The starting design is a nanobody set against a DUF4365 domain-containing protein from Actinomycetes. All structures and binding effects here come from computation, not from experiment.

Target sequence: MRVLLYDAHIMQQKPTSSPTGQQKEWFSRTFLVGVAAAAGYPVEIRLNDVNGVDATVHDGGIQTDWQLKGTSAPEFSEDGETLYFDLDVRTYNLFIGDRNASAFLGVVLMPPDPRHWTATSRRSLNLRHGGYWQKITGMPATTNTSSIRIHLPMNQRLSPDEIRAIMTDERKRICA

Starting nanobody: EVQLVESGGGLVQAGGSLRLSCVASGITISDDWMAWYRQPPGNERDWVATILYSATEYADSVKGRFTVSRDNAKNTLYLQMNSLEPEDTATYYCWDFDEAIWGQGTLVTVSS

Structure prediction before any mutation:
């Protein structure tokens, strides 16, 4: 049995380099990768992308661009059927404009403690919990200077069927 | 078939206490990520408290006054609300993150 006290003592003396924000980002991307792969689409993860695109879903020459966010304390509409997320205006402005690939926001709900993000059994690995999406491209311009509240309908789930519908719609848009 | 049902709301004077219950049926909530939300009239649903296993978190506005807990044998989530203030007046909802379902809500009115 290893003595955890030795490691805990060392950890207390370092500045926290808590990757919680970065951890949330990487964990959120796994949801898109998983559901897109199950729908038959490869996903390109973008490292060092300053334009707000974390991932691109590919169907041959057809693409959609994605930013993935995680939250542990989401806000909901009055009727509880819409998830709210405040997206930074810089990303919003890049996403609403004329683009080759339509741009999407995905929001993944996850517990505050990373130790609870996964549950492993003899038969499965569960990722907790799920995600919702909204298309940003085509939304109206804003006068906001910092953030804009995006409405994500709770019936727009990150799932293989939803990703397939999104990519089908993008193909129709490009080929029209 | 799957339901969350809140109860225990009512009218209470400022400084008073209430205990809300959320009874689950059709599912077992013992391992679920659960939360209490509240909705002041005409407003969005604001997060109040979260529980997962033994870990709890609270909104700043209720920290020290409210306690979330769970009784797995009764498949029930609780919210103990102490030192109630008029700004705590709202409909309180139980939310299950694992199942993505809401309860129907229970009204709490705190009179000054």
């Amino acid at each position: 049995m290893r003595v955890l006290l030795y490691d805990a003592h060392i950890m207390q003396q370092k500045p926290t380099s808590s990757p919680t924000g970065q951890q949330k980002e990487w964990f959120s991307r796994t949801f898109l990768v998983g559901v897109a792969a199950a729908a038959g689409y490869p996903v390109e993860i973008r490292l060092n992308d300053v334009n707000g695109v974390d991932a691109t879903v590919h169907d041959g020459g057809i693409q959609t661009d994605w930013q993935l966010k995680g939250t542990s304390a989401p806000e909901f509409s009055e009727d509880g059927e819409t998830l709210y997320f405040d997206l930074d205006v810089r990303t919003y402005n890049l996403f609403i404009g004329d683009r080759n690939a339509s741009a999407f926001l995905g929001v993944v709900l996850m517990p505050p403690d990373p130790r609870h993000w996964t549950a492993t059994s003899r038969r499965s690995l569960n990722l907790r919990h799920g995600g919702y999406w909204q298309k940003i491209t085509g939304m109206p311009a804003t006068t906001n200077t910092s953030s804009i509240r995006i409405h994500l309908p709770m019936n727009q789930r990150l799932s293989p069927d939803e990703i397939r519908a999104i990519m089908t719609d993008e193909r129709k848009r490009i080929c029209a | 078939e799957v339901q969350l049902v809140e109860s225990g709301g009512g009218l209470v004077q400022a400084g008073g206490s209430l205990r809300l219950s959320c009874v689950a049926s059709g599912i077992t909530i013992s391992d679920d990520w659960m939360a209490w939300y509240r909705q002041p009239p005409g407003n969005e649903r604001d997060w109040v408290a979260t529980i997962l296993y033994s870990a709890t978190e609270y909104a700043d506005s209720v920290k020290g006054r409210f306690t979330v807990s769970r009784d797995n044998a009764k498949n029930t989530l609780y919210l103990q609300m102490n030192s109630l203030e008029p700004e705590d007046t709202a409909t309180y909802y139980c939310w299950d993150f694992d199942e993505a379902i809401w309860g129907q809500g229970t009204l709490v009115t705190v009179s000054s």

Numbering runs sequentially along each chain, not by an antibody scheme. The binder's framework, including Tyr37, Arg45 and Trp102, lies along the target loop from Ser72 to Gly80, while its CDRs cover the target's Leu109 to Pro112, His116, Arg128 and His129. Each variant is compared with the parent sequence, the best design up to that point.

## Variant 1: W33V

Trp33 in the binder's CDR1 rests against the target's Ser72, Leu109, Met110, Pro111, Pro112 and His129. What consequence does W33V have for binding?

Result: Predicted binding becomes much weaker. Valine reaches only His129, and the binder's Leu52 and Tyr53 also lose contacts. A small branched side chain probably cannot span the surface that the broad indole ring covers.

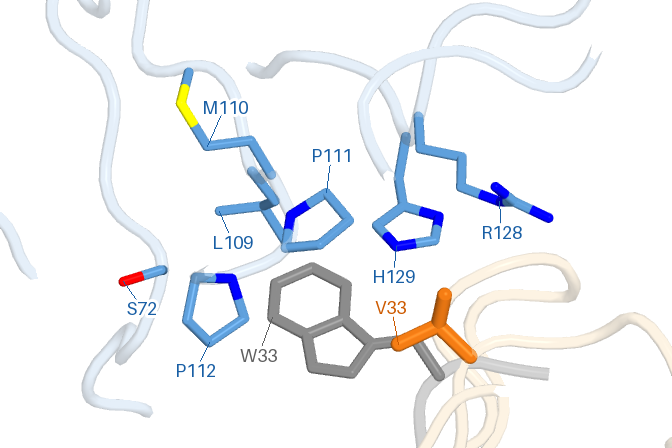
W33V near target residues Leu109 to Pro112 and His129, with the old side chain gray, the new one orange and the target blue. Dashes in these pictures mark polar contacts in a single prediction; only those that persist from model to model count as bonds in the text.

## Variant 2: F97L

The binder's Phe97, in CDR3, sits against the target's Pro74 and Leu109. How would binding shift with F97L?

Result: It would likely weaken sharply. The variant cannot be placed reliably on the target, which suggests that a hydrophobic side chain alone is not enough here.

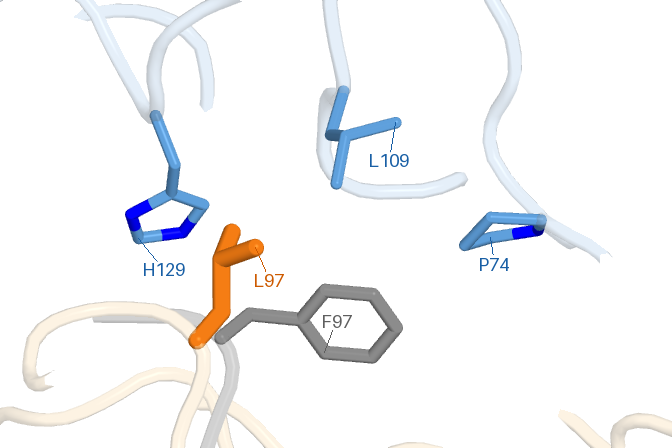
F97L with target Pro74, Leu109 and His129.

## Variant 3: A55S

Ala55 in the binder's CDR2 only grazes the target's His116. How would you describe the impact of A55S on binding?

Result: Positive, according to the prediction. Serine hydrogen-bonds to His116, apparently gaining a polar partner with little added bulk. A55S joins the parent sequence.

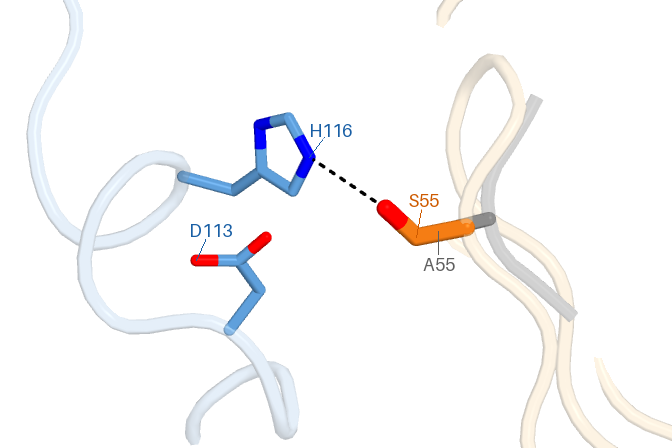
A55S with target Asp113 and His116.

## Variant 4: Y53I

The binder's Tyr53, also in CDR2, leans on the target's His116 and hydrogen-bonds to Arg128. What does Y53I do to binding?

Result: Computed binding becomes weaker. Isoleucine still meets His116 but has no polar group for Arg128, and the binder's Thr50 loses contact with target Pro112. A purely hydrophobic side chain seems a poorer match for this polar patch.

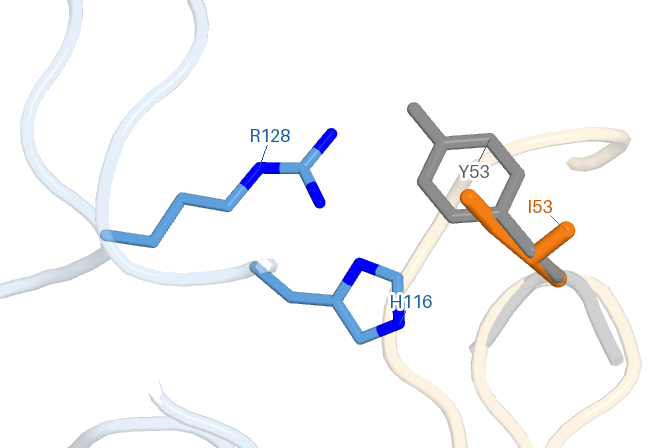
Y53I with target His116 and Arg128.

## Variant 5: F97I

The binder's Phe97 lies against the target's Pro74 and Leu109. How would binding change if the binder took on F97I?

Result: It is predicted to weaken greatly. The binder shifts, and isoleucine meets target Phe76 instead. Binder Trp33 leaves Pro111 and Pro112, and Tyr37 loses its hydrogen bond to the Pro74 backbone. The phenyl ring may help hold the whole interface in register.

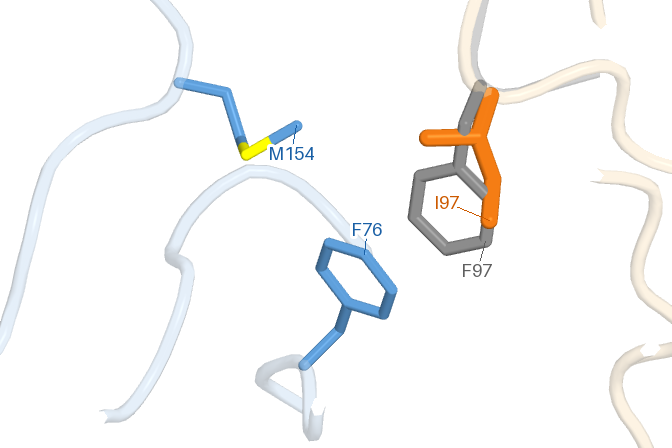
F97I with target Phe76 and Met154, the old binder laid onto the new pose.

## Variant 6: L52V/S55A/A100Q

The binder's Leu52 touches the target's Pro111 and His116, Ser55 hydrogen-bonds to His116, and Ala100 in CDR3 has no steady partner. How would you rate the impact of L52V/S55A/A100Q?

Result: Strongly negative, most likely. Gln100 hydrogen-bonds to target Tyr132 and Arg157, but Val52 misses Pro111 and Ala55 gives up the bond to His116. Binder Trp33 and Trp95 lose contacts too. The losses seem to outweigh the gains, though no single substitution can be blamed.

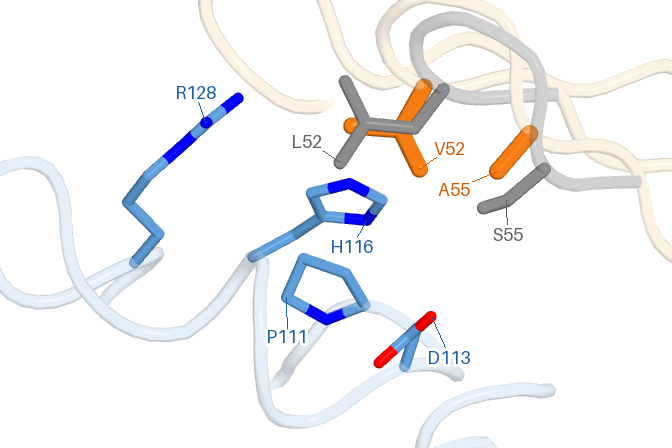
L52V/S55A with target Pro111, Asp113, His116 and Arg128.

## Variant 7: T50Y/E57Q/F97V

The binder's Thr50 and Glu57, in CDR2, both touch the target's Pro112, while Phe97 meets Pro74 and Leu109. What consequence does T50Y/E57Q/F97V have?

Result: Modelled binding becomes far weaker, with no dependable placement on the target. Given the earlier substitutions for Phe97, losing its ring is a plausible cause, but the other changes may contribute.

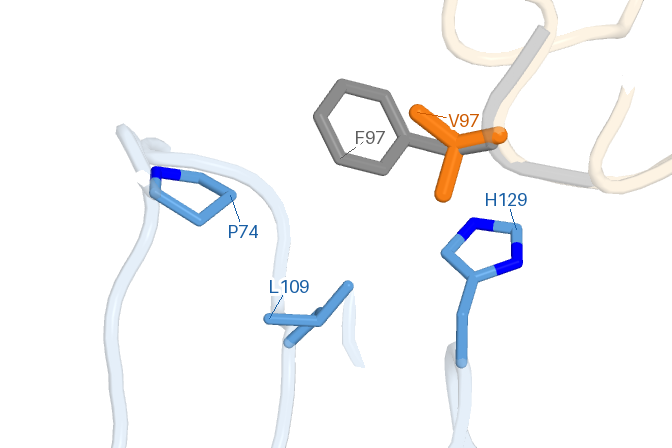
F97V with target Pro74, Leu109 and His129, the variant laid onto the earlier design's pose.

## Variant 8: A100L

The binder's Ala100 makes no lasting contact with the target. How would binding shift with A100L?

Result: It would probably strengthen. Leucine brushes the target's Tyr132, Met154 and Arg157, and binder Ser55 gains a hydrogen bond to Asp113. A little extra hydrophobic cover may help, though such light contacts do not fully explain the gain. A100L is carried forward.

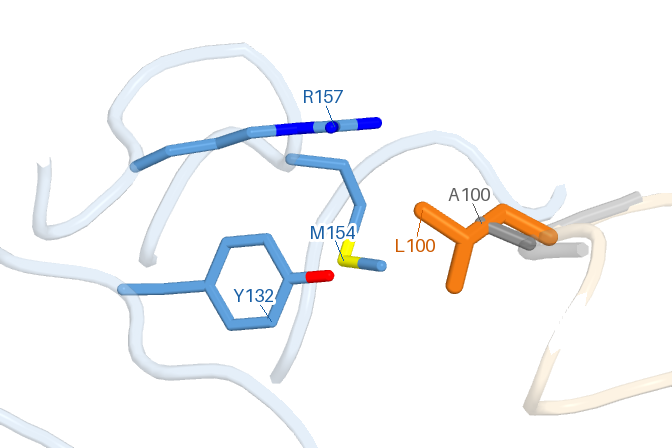
A100L with target Tyr132, Met154 and Arg157.

## Variant 9: F97M

In the parent sequence, Phe97 still contacts the target's Pro74 and Leu109. How would you describe the impact of F97M?

Result: Very negative, by the prediction. Methionine keeps Pro74 but loses Leu109, and binder Arg45 parts from target Asp79. A flexible chain apparently cannot bridge the site as a rigid, flat ring does.

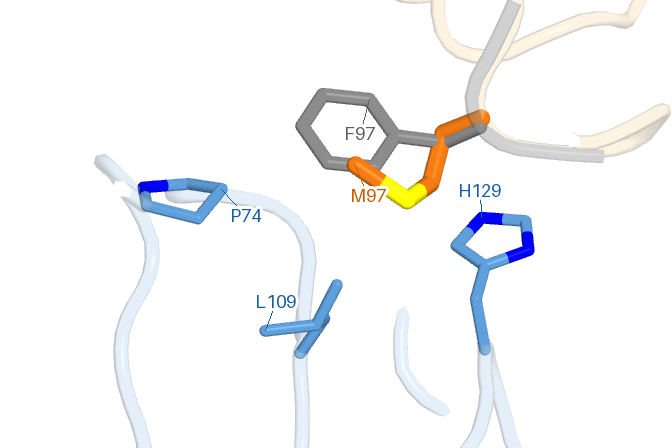
F97M with target Pro74, Leu109 and His129.

## Variant 10: L52V/F97Q/L100Q

The binder's Leu52 touches the target's Pro111 and His116, Phe97 touches Pro74 and Leu109, and Leu100 skims Tyr132, Met154 and Arg157. What does L52V/F97Q/L100Q do to binding?

Result: Predicted binding becomes much weaker, and no trustworthy arrangement of the complex emerges. A polar amide probably suits the hydrophobic site of Phe97 poorly, although the substitutions cannot be separated.

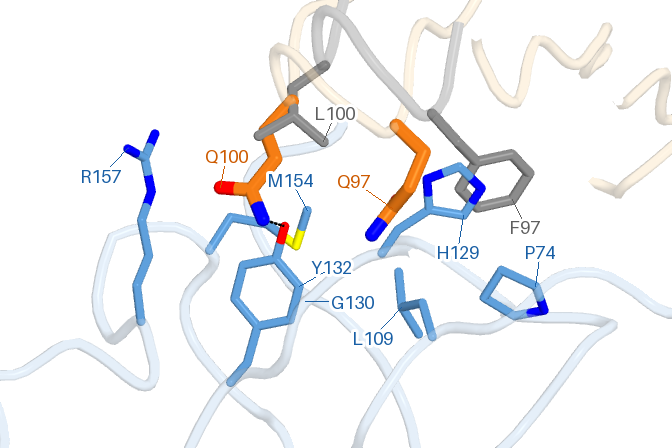
F97Q/L100Q with target Pro74, Leu109, His129, Tyr132, Met154 and Arg157.

## Variant 11: L52E/Y53K/E57Y

In the binder's CDR2, Leu52 contacts the target's Pro111 and His116, Tyr53 contacts His116, and Glu57 contacts Pro112. How would binding move with L52E/Y53K/E57Y?

Result: It is expected to strengthen. Glu52 keeps leucine's contacts and adds a hydrogen bond to His116 and a salt bridge to Arg128. Lys53 stays against His116, though near the like-charged Arg128, and Tyr57 rests on Pro112. Binder Asp98 also forms a salt bridge to Arg128, while Ser55 loses its bond to Asp113.

Charge pairing and an aromatic ring against proline could both help, but the gain belongs to the set. All three substitutions enter the parent sequence.

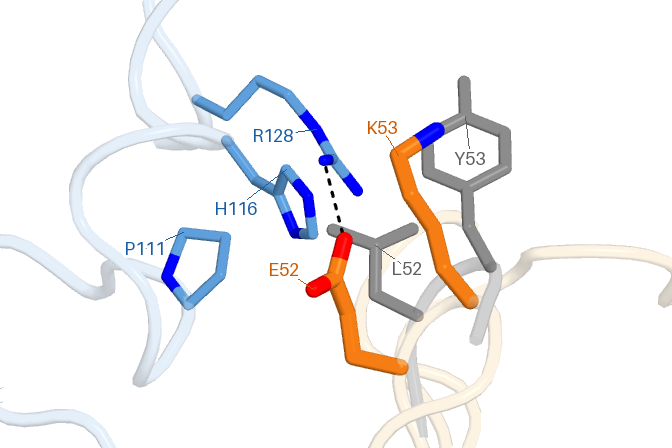
L52E/Y53K with target Pro111, His116 and Arg128.

## Variant 12: Y57L

The binder's Tyr57 lies against the target's Pro112. How would you judge the impact of Y57L?

Result: Strongly negative, most likely. Leucine still touches Pro112, and binder Thr50 regains contact with it, so the contacts do not explain the drop. An aromatic face may fit against the proline ring better than a branched chain does.

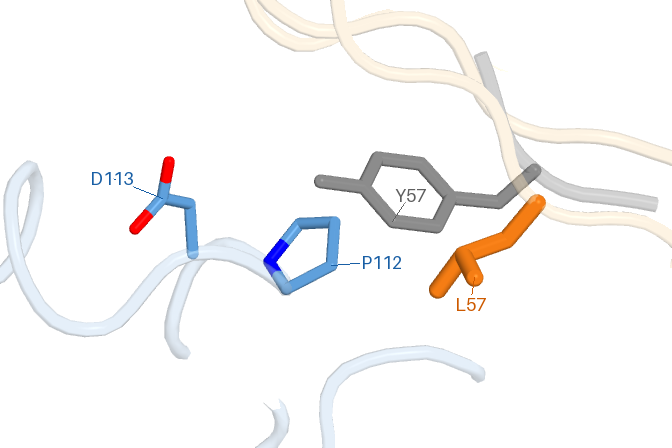
Y57L with target Pro112 and Asp113.

## Variant 13: L100G

The binder's Leu100 now just grazes the target's Tyr132. What consequence does L100G have for binding?

Result: Computed binding becomes weaker. Glycine has no steady target contact, and nearby binder Asp98 loses its hydrogen bond to target His129. Glycine's flexibility may loosen CDR3.

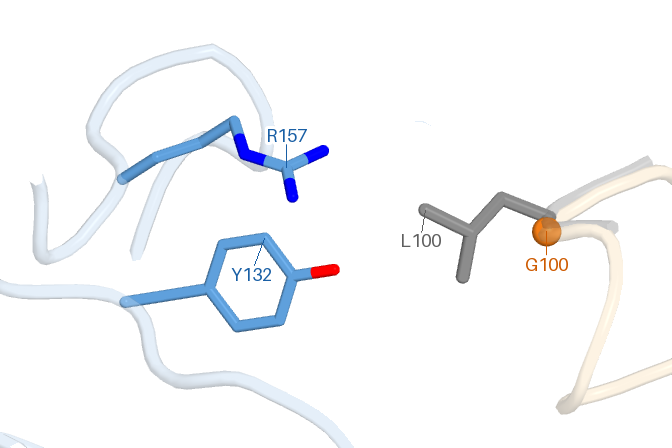
L100G with target Tyr132 and Arg157.

## Variant 14: L100P

The parent's Leu100 makes only light contact with the target's Tyr132. How would binding shift with L100P?

Result: It would likely weaken a great deal. Proline makes no lasting contact, but so small a loss hardly accounts for the effect. Its constrained backbone and missing amide hydrogen may distort CDR3.

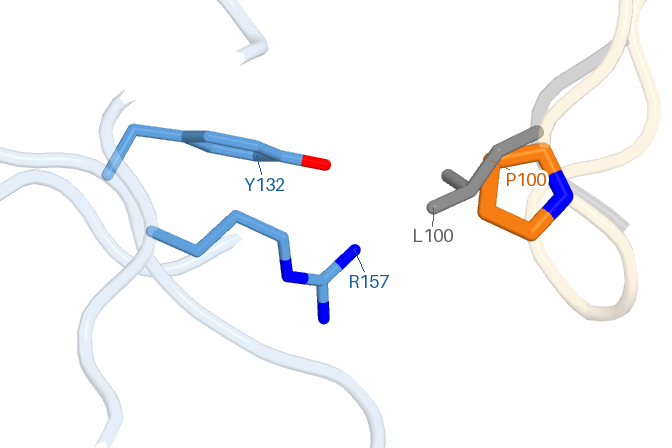
L100P with target Tyr132 and Arg157.

## Variant 15: W33T/Y57E/D98S

The binder's Trp33 covers the target's Ser72, Leu109 to Pro112 and His129, and Tyr57 meets Pro112. Asp98, in CDR3, forms a salt bridge with Arg128 and hydrogen-bonds to His129. What is the impact of W33T/Y57E/D98S?

Result: Heavily negative, as modelled. Thr33 and Ser98 hydrogen-bond to His129, and Glu57 bonds to Ser72 while still touching Pro112. However, most of tryptophan's coverage and the Asp98 salt bridge are gone. The new hydrogen bonds seem unable to compensate, though each substitution's share is unknown.

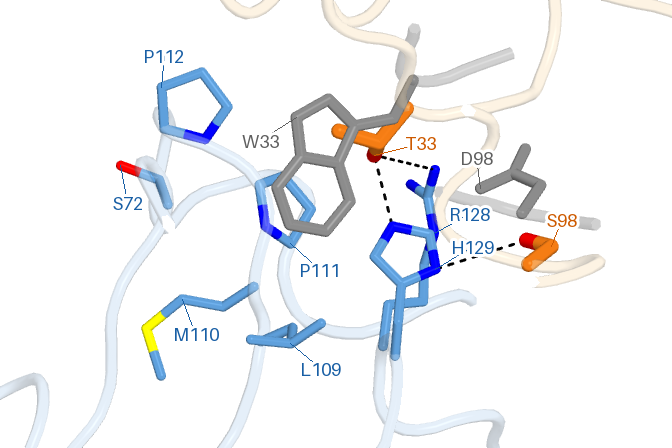
W33T/D98S with target Ser72, Leu109 to Pro112, Arg128 and His129.

## Variant 16: Y57W

The binder's Tyr57 rests on the target's Pro112. How would binding respond to Y57W?

Result: It would probably stay about the same. Tryptophan keeps the Pro112 contact, and binder Lys53 is no longer close to target Arg128. This fits a preference for an aromatic ring, with no clear benefit from a larger one. The parent sequence keeps Tyr57.

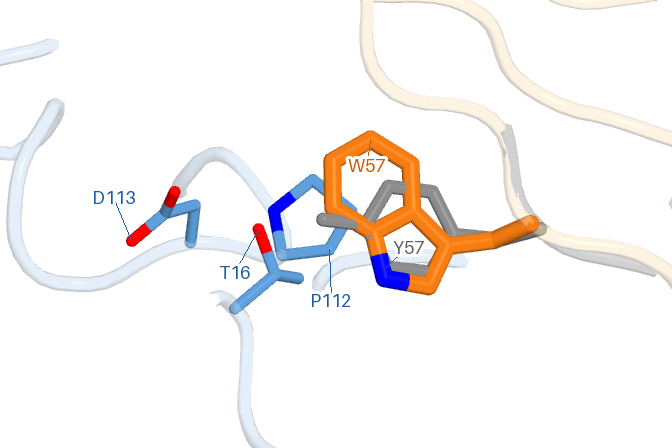
Y57W with target Thr16, Pro112 and Asp113.

## The final design and what the target favors

The best design is variant 11, which carries L52E/Y53K/A55S/E57Y/A100L. It is predicted to bind far better than the starting design, and its interface is modelled with confidence.

Final nanobody: EVQLVESGGGLVQAGGSLRLSCVASGITISDDWMAWYRQPPGNERDWVATIEKSSTYYADSVKGRFTVSRDNAKNTLYLQMNSLEPEDTATYYCWDFDELIWGQGTLVTVSS

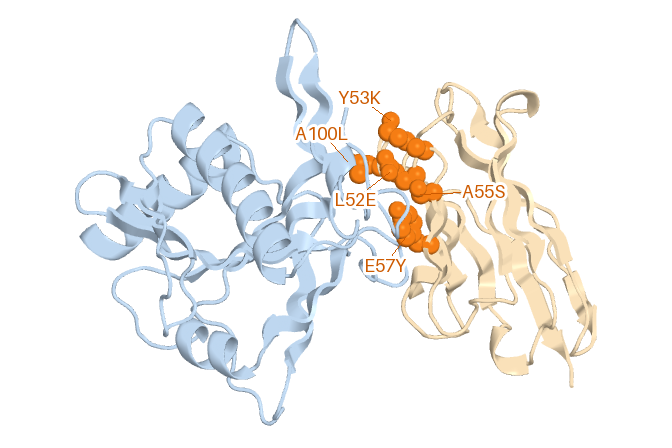
The whole final complex, with the target pale blue, the binder pale orange and the side chains that differ from the start as orange spheres.

The predictions favor aromatic side chains on the target's proline-rich hydrophobic surface: binder Trp33 across Leu109 to Pro112, Phe97 against Pro74 and Leu109, and, in the final CDR2, tyrosine or tryptophan at 57 against Pro112. Around the target's His116 and Arg128 they favor polar and acidic partners: serine at 55, Asp98, and Glu52 in combination with Lys53 and Tyr57. At binder position 100, leucine is preferred to alanine, glycine or proline.

The framework supplies the rest of the modelled interface. Binder Tyr37, Arg45 and Trp102 hydrogen-bond to the backbone of the target's Pro74 to Gly80 loop and join CDR3's Trp95 around Phe76, while binder Glu44 pairs with target Arg149. These positions are never varied, so their tolerance is unknown.

The predictions argue against shrinking Trp33, replacing the rings at 57 or 97 with aliphatic chains, placing isoleucine at 53, and putting glycine or proline at 100.